# Reshaping a nanobody against a nucleotidyl transferase domain

The starting design is a nanobody that lays its CDR3 loop along a strand of its target, while CDR1, CDR2 and the framework meet a neighboring helix and loop. The target is a polymerase nucleotidyl transferase domain-containing protein from Thermodesulfobacteriota, possibly just one domain of it.

Target sequence: MVTTHMTDIVHEFKQAVAAKYTVTDMWLFGSNARGDATEESDIDIFLQLADLTKDMEQDVYNMAYDLELKYDCLIDVILLSDAVVKTHSNHLPIYRNILREGVRL

Starting nanobody: QVKLQESGGGLVQPGESLTLSCAVSVRVEDAANAGWYRQAPGKQREMVASIDKGGGLYYLDSVKGRFTVSRDNTKNTVKLQMNSLKPEDTAIYYCNALFLIGGTFHEYWGQGTQVTVSS

Predicted complex (target, then binder):
């Protein structure tokens, strides 16, 4: 088990995505945001992009996978577009919970 | 591929009722949110009513008490019961559903069904 510096991993992920795509918002959520994470806890990331295509989706997940291999960690990404947030944000409990409990990156 | 198909639109008189139905090609209970939007001529599209995965309901203020959204998991449909219809309810009504697939939220729209309330 590799000791991880979660903040550095998440910063590296944000930098990789932002180098290619317009990031509207990015949040850490789940146990790491609440402060009750264990060594076995996933890094739960909520990522909102200005625009989102199937190719962008696959590329973002590939970026997360590369970091999982590099740091021997688990990264779960919830991904959505500005359009989905505009249509649904007030009516999605998970989105509301992230805004309440998450740590904005 | 998720597909949504609306039915039940039509021409009615003020005060009458219509039931809109939206057939969903996958398990409707798996939708993170599903519901109805409408667009009147010259207006922006607005959410009318929705039901989330946990059964939480939303209604536009101007339709509260008159419209009821429901989900039929057996028939894989989302319904909008519209009572006491008014001319200002005239619009194209669209079904919309949001699914979390492989970690990504995907939204789907139907083609729309016209509701006309005579003035």
């Amino acid at each position: 088990m590799v000791t991880t510096h979660m903040t550095d991993i998440v910063h590296e992920f944000k930098q990789a995505v932002a180098a290619k795509y317009t990031v509207t918002d990015m949040w850490l959520f789940g146990s790491n945001a609440r402060g009750d994470a264990t060594e076995e806890s996933d890094i739960d990331i909520f990522l909102q992009l200005a625009d989102l295509t199937k190719d962008m989706e696959q590329d973002v997940y590939n970026m997360a996978y590369d970091l999982e291999l590099k740091y021997d960690c688990l990264i779960d990404v919830i991904l959505l577009s500005d359009a989905v947030v505009k249509t649904h944000s007030n009516h999605l409990p998970i989105y509301r919970n992230i805004l309440r409990e998450g740590v904005r990156l | 591929q998720v597909k949504l198909q609306e039915s039940g639109g039509g021409l009615v008189q003020p005060g009458e009722s219509l039931t809109l139905s939206c057939a969903v090609s996958v398990r409707v209970e798996d939708a993170a949110n599903a519901g109805w939007y409408r667009q009147a001529p010259g207006k922006q599209r607005e959410m009318v009513a929705s039901i989330d995965k946990g059964g939480g309901l939303y209604y536009l203020d101007s339709v509260k008490g008159r419209f009821t959204v429901s989900r039929d998991n057996t028939k894989n449909t989302v319904k909008l019961q519209m009572n006491s219809l008014k001319p200002e309810d005239t619009a194209i009504y669209y079904c919309n559903a949001l699914f979390l697939i492989g970690g990504t939220f995907h939204e789907y729209w139907g083609q729309g069904t016209q509701v006309t309330v005579s003035s």

All structures and binding effects here are computed predictions, with no laboratory measurements behind them. Numbering is sequential along each chain, rather than by an antibody scheme.

In CDR3, G103 and F105 form backbone hydrogen bonds with target L79. Nearby, the nanobody's N33, N96 and L98 gather around target H88. Each variant is built on, and compared with, the current lead, meaning the best design so far.

## L98I

What happens when CDR3's L98 becomes isoleucine? Predicted affinity decreases sharply. Leucine nestles against target V84, H88 and L92, whereas the variant cannot be placed reliably on the target. Isoleucine is the same size but branches closer to the backbone, which suggests that shape matters here.

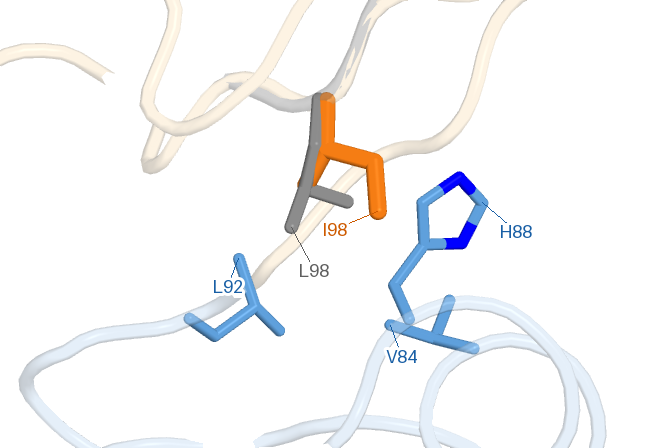
L98I beside target V84, H88 and L92, with the old side chain gray, the new one orange and target residues blue. Here and below, any dashes link polar atoms that lie close in one sampled model; the discussion ignores those that don't recur across predictions.

## L98I/I101V

What if L98I comes with a second CDR3 change, I101V? The pair is predicted to diminish binding greatly. I101 only grazes target E57, and this variant also lacks a dependable binding arrangement. L98I alone is enough for such a loss, so the valine's effect is unclear.

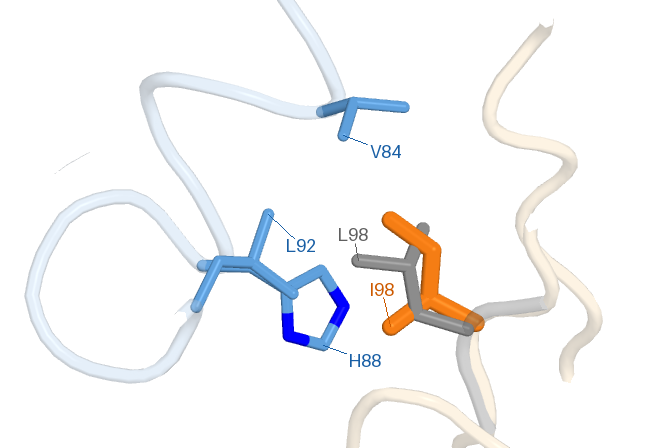
The L98I change with target V84, H88 and L92.

## L98A

How does alanine fare at position 98? Predicted affinity falls steeply. No trustworthy complex emerges, and a lone methyl group probably cannot fill the space leucine occupies among target V84, H88 and L92.

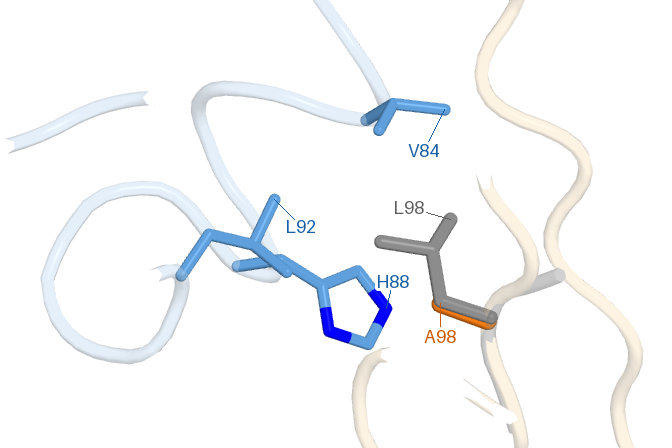
L98A overlaid on the earlier pose, with target V84, H88 and L92.

## F105M

What does methionine do in place of CDR3's F105? It strongly diminishes predicted binding. Phenylalanine covers target I78, L80 and I94. Methionine keeps the backbone bond to target L79, but of that hydrophobic patch it retains only L80. Binder E107 also leaves target V84. A flexible chain seems a poor substitute for a flat ring.

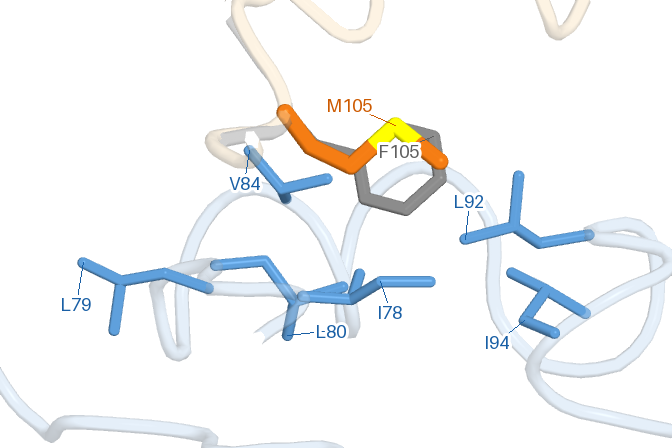
F105M with target I78, L79, L80 and I94.

## L98S

And serine at position 98? Predicted affinity decreases by a wide margin, with no convincing placement on the target. Small and polar, serine likely offers little to the greasy side chains of target V84 and L92.

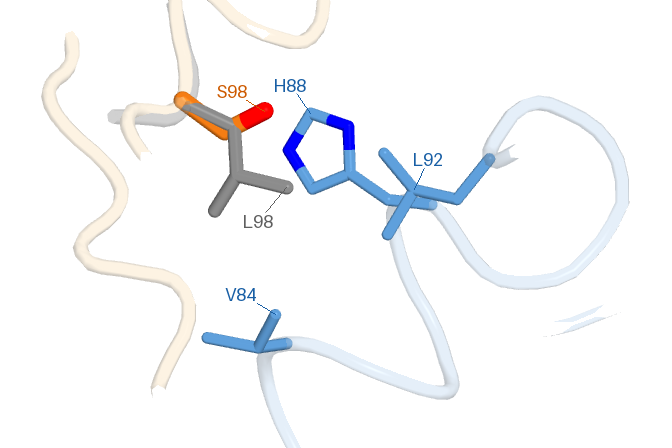
L98S overlaid on the earlier pose, with target V84, H88 and L92.

## L98F

What about the larger phenylalanine at 98? It is predicted to diminish binding severely, and the nanobody's position is again uncertain. Since smaller, larger and differently branched residues all lose, the space beside target H88 appears to suit leucine's particular outline.

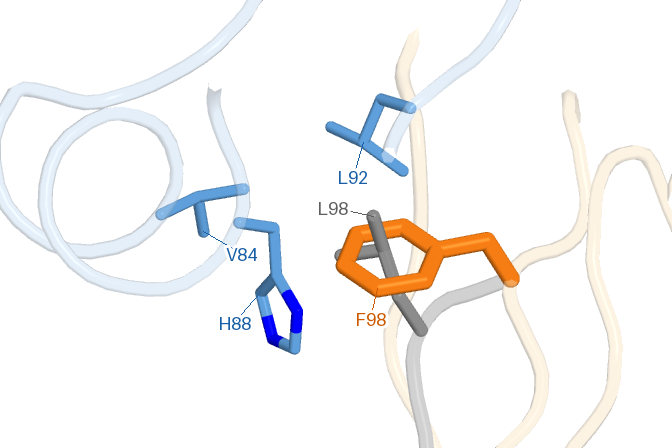
L98F with target V84, H88 and L92.

## F105Y/E107D

How do F105Y and E107D behave together in CDR3? Predicted affinity increases, and this variant becomes the current lead. Tyrosine preserves the ring's contacts with target I78, L80 and I94, along with the backbone bond to L79. At 107, glutamate rested on target V84, while the shorter aspartate touches and hydrogen-bonds to target H88. Binder L98 loses its own contact with V84.

The new hydrogen bond is a plausible contributor, but neither change is tested alone, so the credit belongs to the pair.

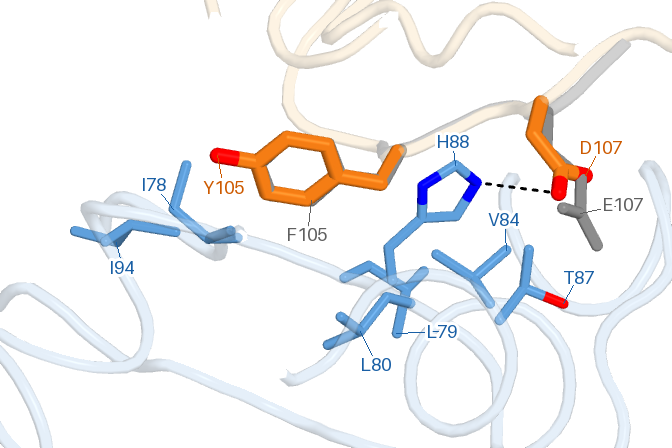
F105Y/E107D with target I78, L80, V84, H88 and I94.

## Y58I

What follows when CDR2's Y58 becomes isoleucine? The change is predicted to boost binding, and it joins F105Y/E107D in the current lead. Both side chains lean on target H91, but the surroundings adjust. Binder N33 trades its hydrogen bond to target H88 for one to the H91 backbone, Y105 reaches target L92, and L100 eases off target I78. A less bulky residue may let this target loop settle differently.

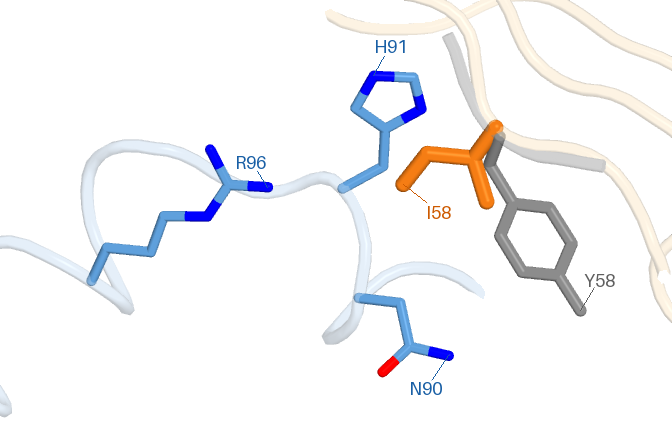
Y58I with target N90, H91 and R96.

## Y105D

How does aspartate compare with tyrosine at 105? Predicted affinity drops heavily. The ring lies across target I78, L80, L92 and I94, and without it no reliable complex is found. A short, charged side chain is probably costly to bury on so oily a surface.

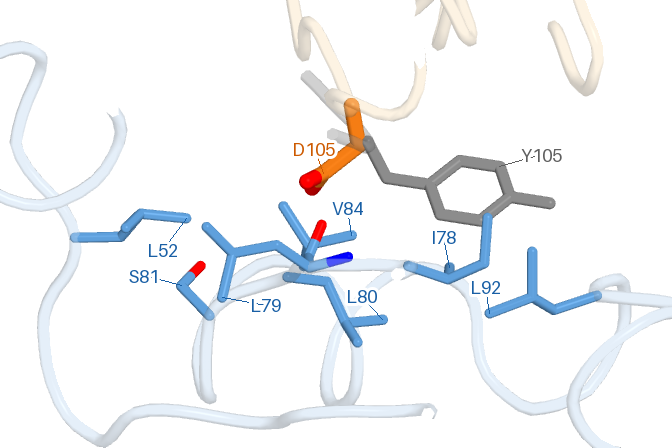
Y105D overlaid on the earlier pose, with target I78, L79, L80 and L92.

## I101R/D107T

What comes of pairing I101R with D107T in CDR3? The result is a large decrease in predicted affinity. Arginine, like isoleucine, merely brushes target E57. Threonine still hydrogen-bonds to target H88 but shifts its packing to V84, and binder N33 loses its bond to the target H91 backbone. Both changes make the loop more positive, which may matter, though neither can be singled out.

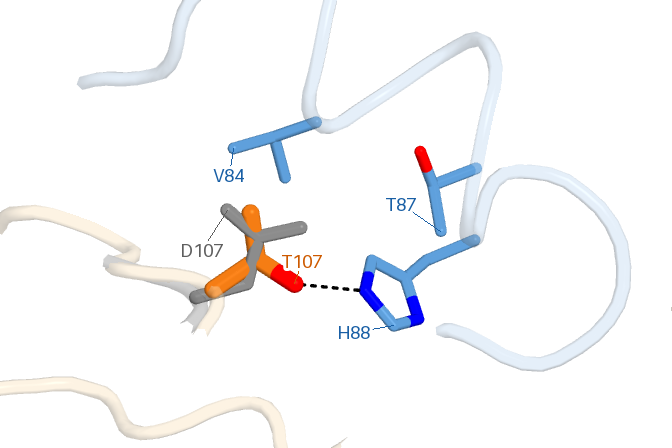
D107T with target V84, T87 and H88.

## I101N/G103W

And I101N together with G103W, in the same loop? Predicted affinity decreases. Asparagine makes no lasting target contact. Tryptophan keeps the backbone bond to target L79 and adds packing against Y61, D76 and V77, but binder positions 102 and 103 lose their backbone bonds to Y61. Glycine's flexibility may help form those bonds, although the pairing leaves the cause open.

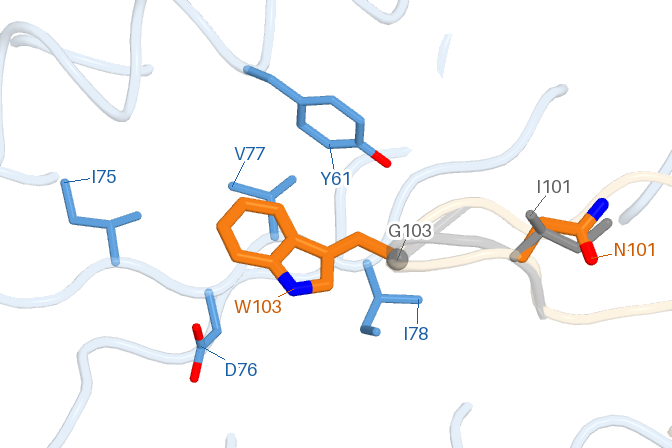
I101N/G103W with target Y61, D76 and V77.

## N33Q

What does lengthening CDR1's N33 to glutamine do? It is predicted to diminish binding substantially. Glutamine still touches target H91 and bonds to its backbone, and binder L100 even regains target I78. The contacts do not explain this loss.

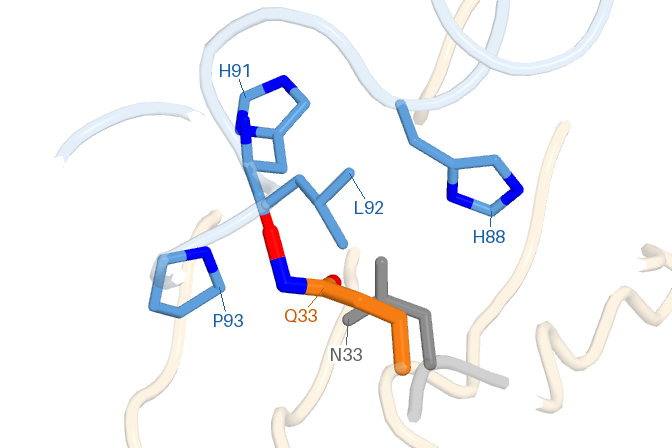
N33Q with target H88, H91, L92 and P93.

## I51L/Y105W

How does I51L in CDR2 combine with Y105W in CDR3? Predicted affinity plunges. Tryptophan retains only target L80 and loses the backbone bond to L79, while position 51 gives up its faint touch on target H91. The whole nanobody shifts, breaking the hydrogen bonds from its N33 and Y37 and pulling I58 off target H91. The double ring may be too bulky, but I51L could also contribute.

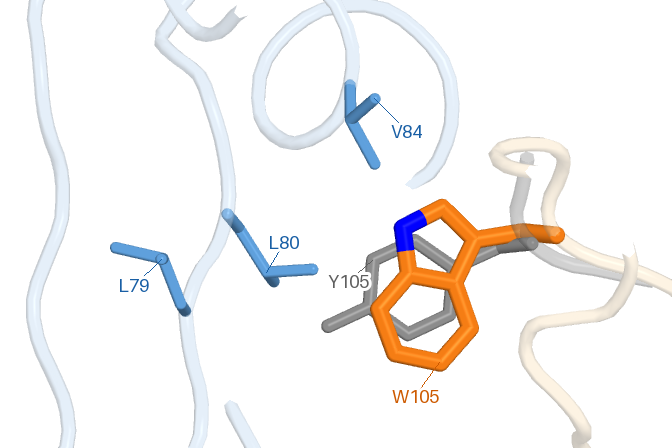
Y105W with target L79, L80 and V84, the old binder overlaid on the new pose.

## T104I

What if CDR3's T104 becomes isoleucine? Modelled binding weakens dramatically. Threonine hydrogen-bonds to target E57 and Y61. Isoleucine sits against both, and against target L79, but has no hydroxyl, and the backbone bond to Y61 disappears too. Packing apparently cannot replace this polar network.

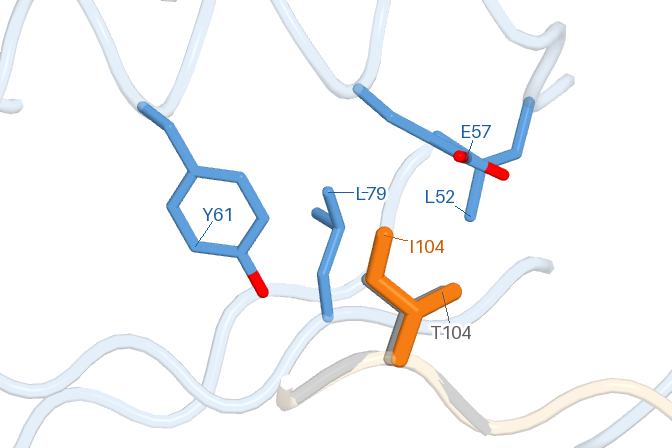
T104I with target L52, E57, Y61 and L79.

## L100F

How does phenylalanine do in place of CDR3's L100? Predicted affinity decreases greatly. The ring turns a glancing contact with target I78 into a firmer one, and binder N33 moves its hydrogen bond from target H91 to H88. Neither shift clearly accounts for so large a loss.

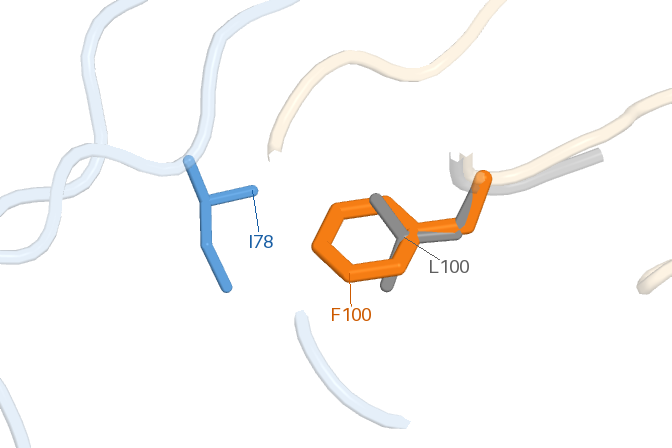
L100F beside target I78.

## I58D

What is the effect of aspartate at CDR2 position 58? Predicted affinity is essentially unchanged, so the current lead keeps isoleucine. Aspartate stays against target H91 and adds a hydrogen bond to it, while binder N33 switches from the H91 backbone to target H88. This site seems to accept polar and nonpolar residues smaller than tyrosine.

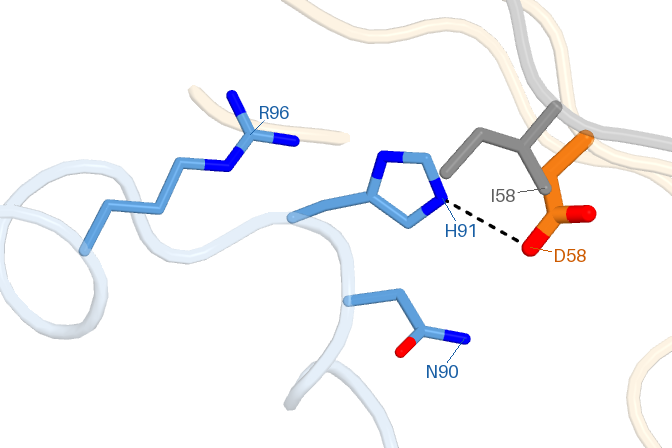
I58D with target N90, H91 and R96.

## L98I on F105Y/E107D/Y58I

How does L98I behave in the current lead? Once more, it is predicted to diminish binding sharply. This time the complex holds together, with isoleucine touching target L92 as well as H88, but binder N33 loses its hold on target H91. The preference for leucine persists in these altered surroundings.

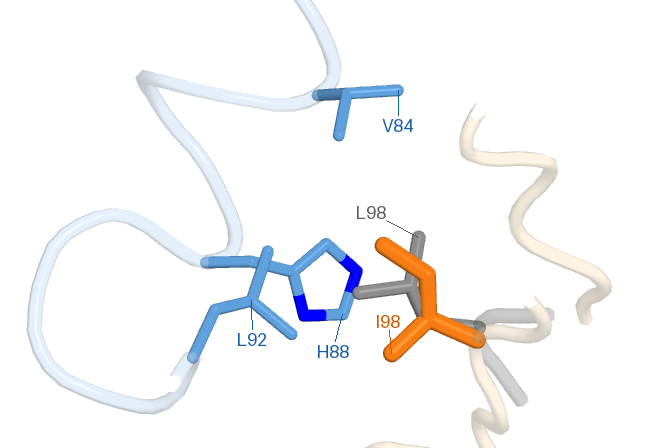
L98I with target V84, H88 and L92.

## H106W

What happens when CDR3's H106 becomes tryptophan? Predicted affinity increases, and the change is kept. Histidine hardly reaches target E57, whereas tryptophan spreads over L52, T53, K54 and E57. Its broad ring likely buries surface that was going unused. Elsewhere, binder L98 regains target V84, and N33 returns to target H88 while releasing the H91 backbone.

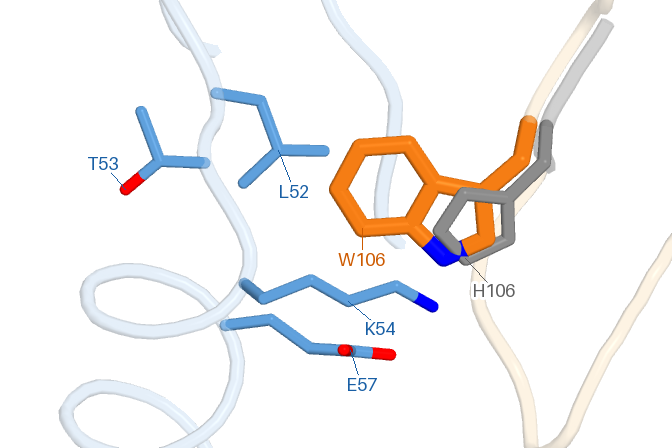
H106W with target L52, T53, K54 and E57.

## The final design: Y58I/F105Y/H106W/E107D

The best design overall carries Y58I/F105Y/H106W/E107D. Its predicted binding is far better than the starting design's, and its interface is modelled with confidence.

Final nanobody: QVKLQESGGGLVQPGESLTLSCAVSVRVEDAANAGWYRQAPGKQREMVASIDKGGGLIYLDSVKGRFTVSRDNTKNTVKLQMNSLKPEDTAIYYCNALFLIGGTYWDYWGQGTQVTVSS

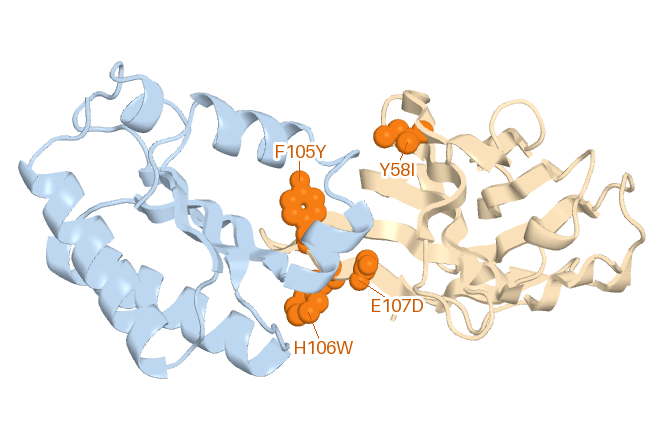
The final complex, with the target pale blue, the nanobody pale orange and the side chains that differ from the start as orange spheres.

## What this target wants from a binder

The predictions favor a CDR3 that pairs its backbone with target L79 and presents a single six-membered aromatic ring at 105 to target I78, L80, L92 and I94. Around that anchor, they favor threonine at 104 for hydrogen bonds to target E57 and Y61, and tryptophan at 106 to cover target L52, T53 and K54. The binder's glycines at 102 and 103 supply backbone bonds to target Y61.

Around target H88 and H91, the preferred binder has leucine at 98 and short polar side chains at N33, N96 and D107, the last supported only alongside F105Y. Position 58 takes isoleucine or aspartate about equally well, and framework Y37 and W109 hold target T87.

The predictions argue against replacing binder L98, lengthening N33, enlarging L100 to phenylalanine, removing the hydroxyl at 104 or giving up the ring at 105. Tryptophan at 103 or 105 and threonine at 107 also look risky, though each appears only with another change. Added contact alone does not guarantee a predicted gain: the bulk that helps here covers new surface while leaving CDR3's hydrogen bonds intact.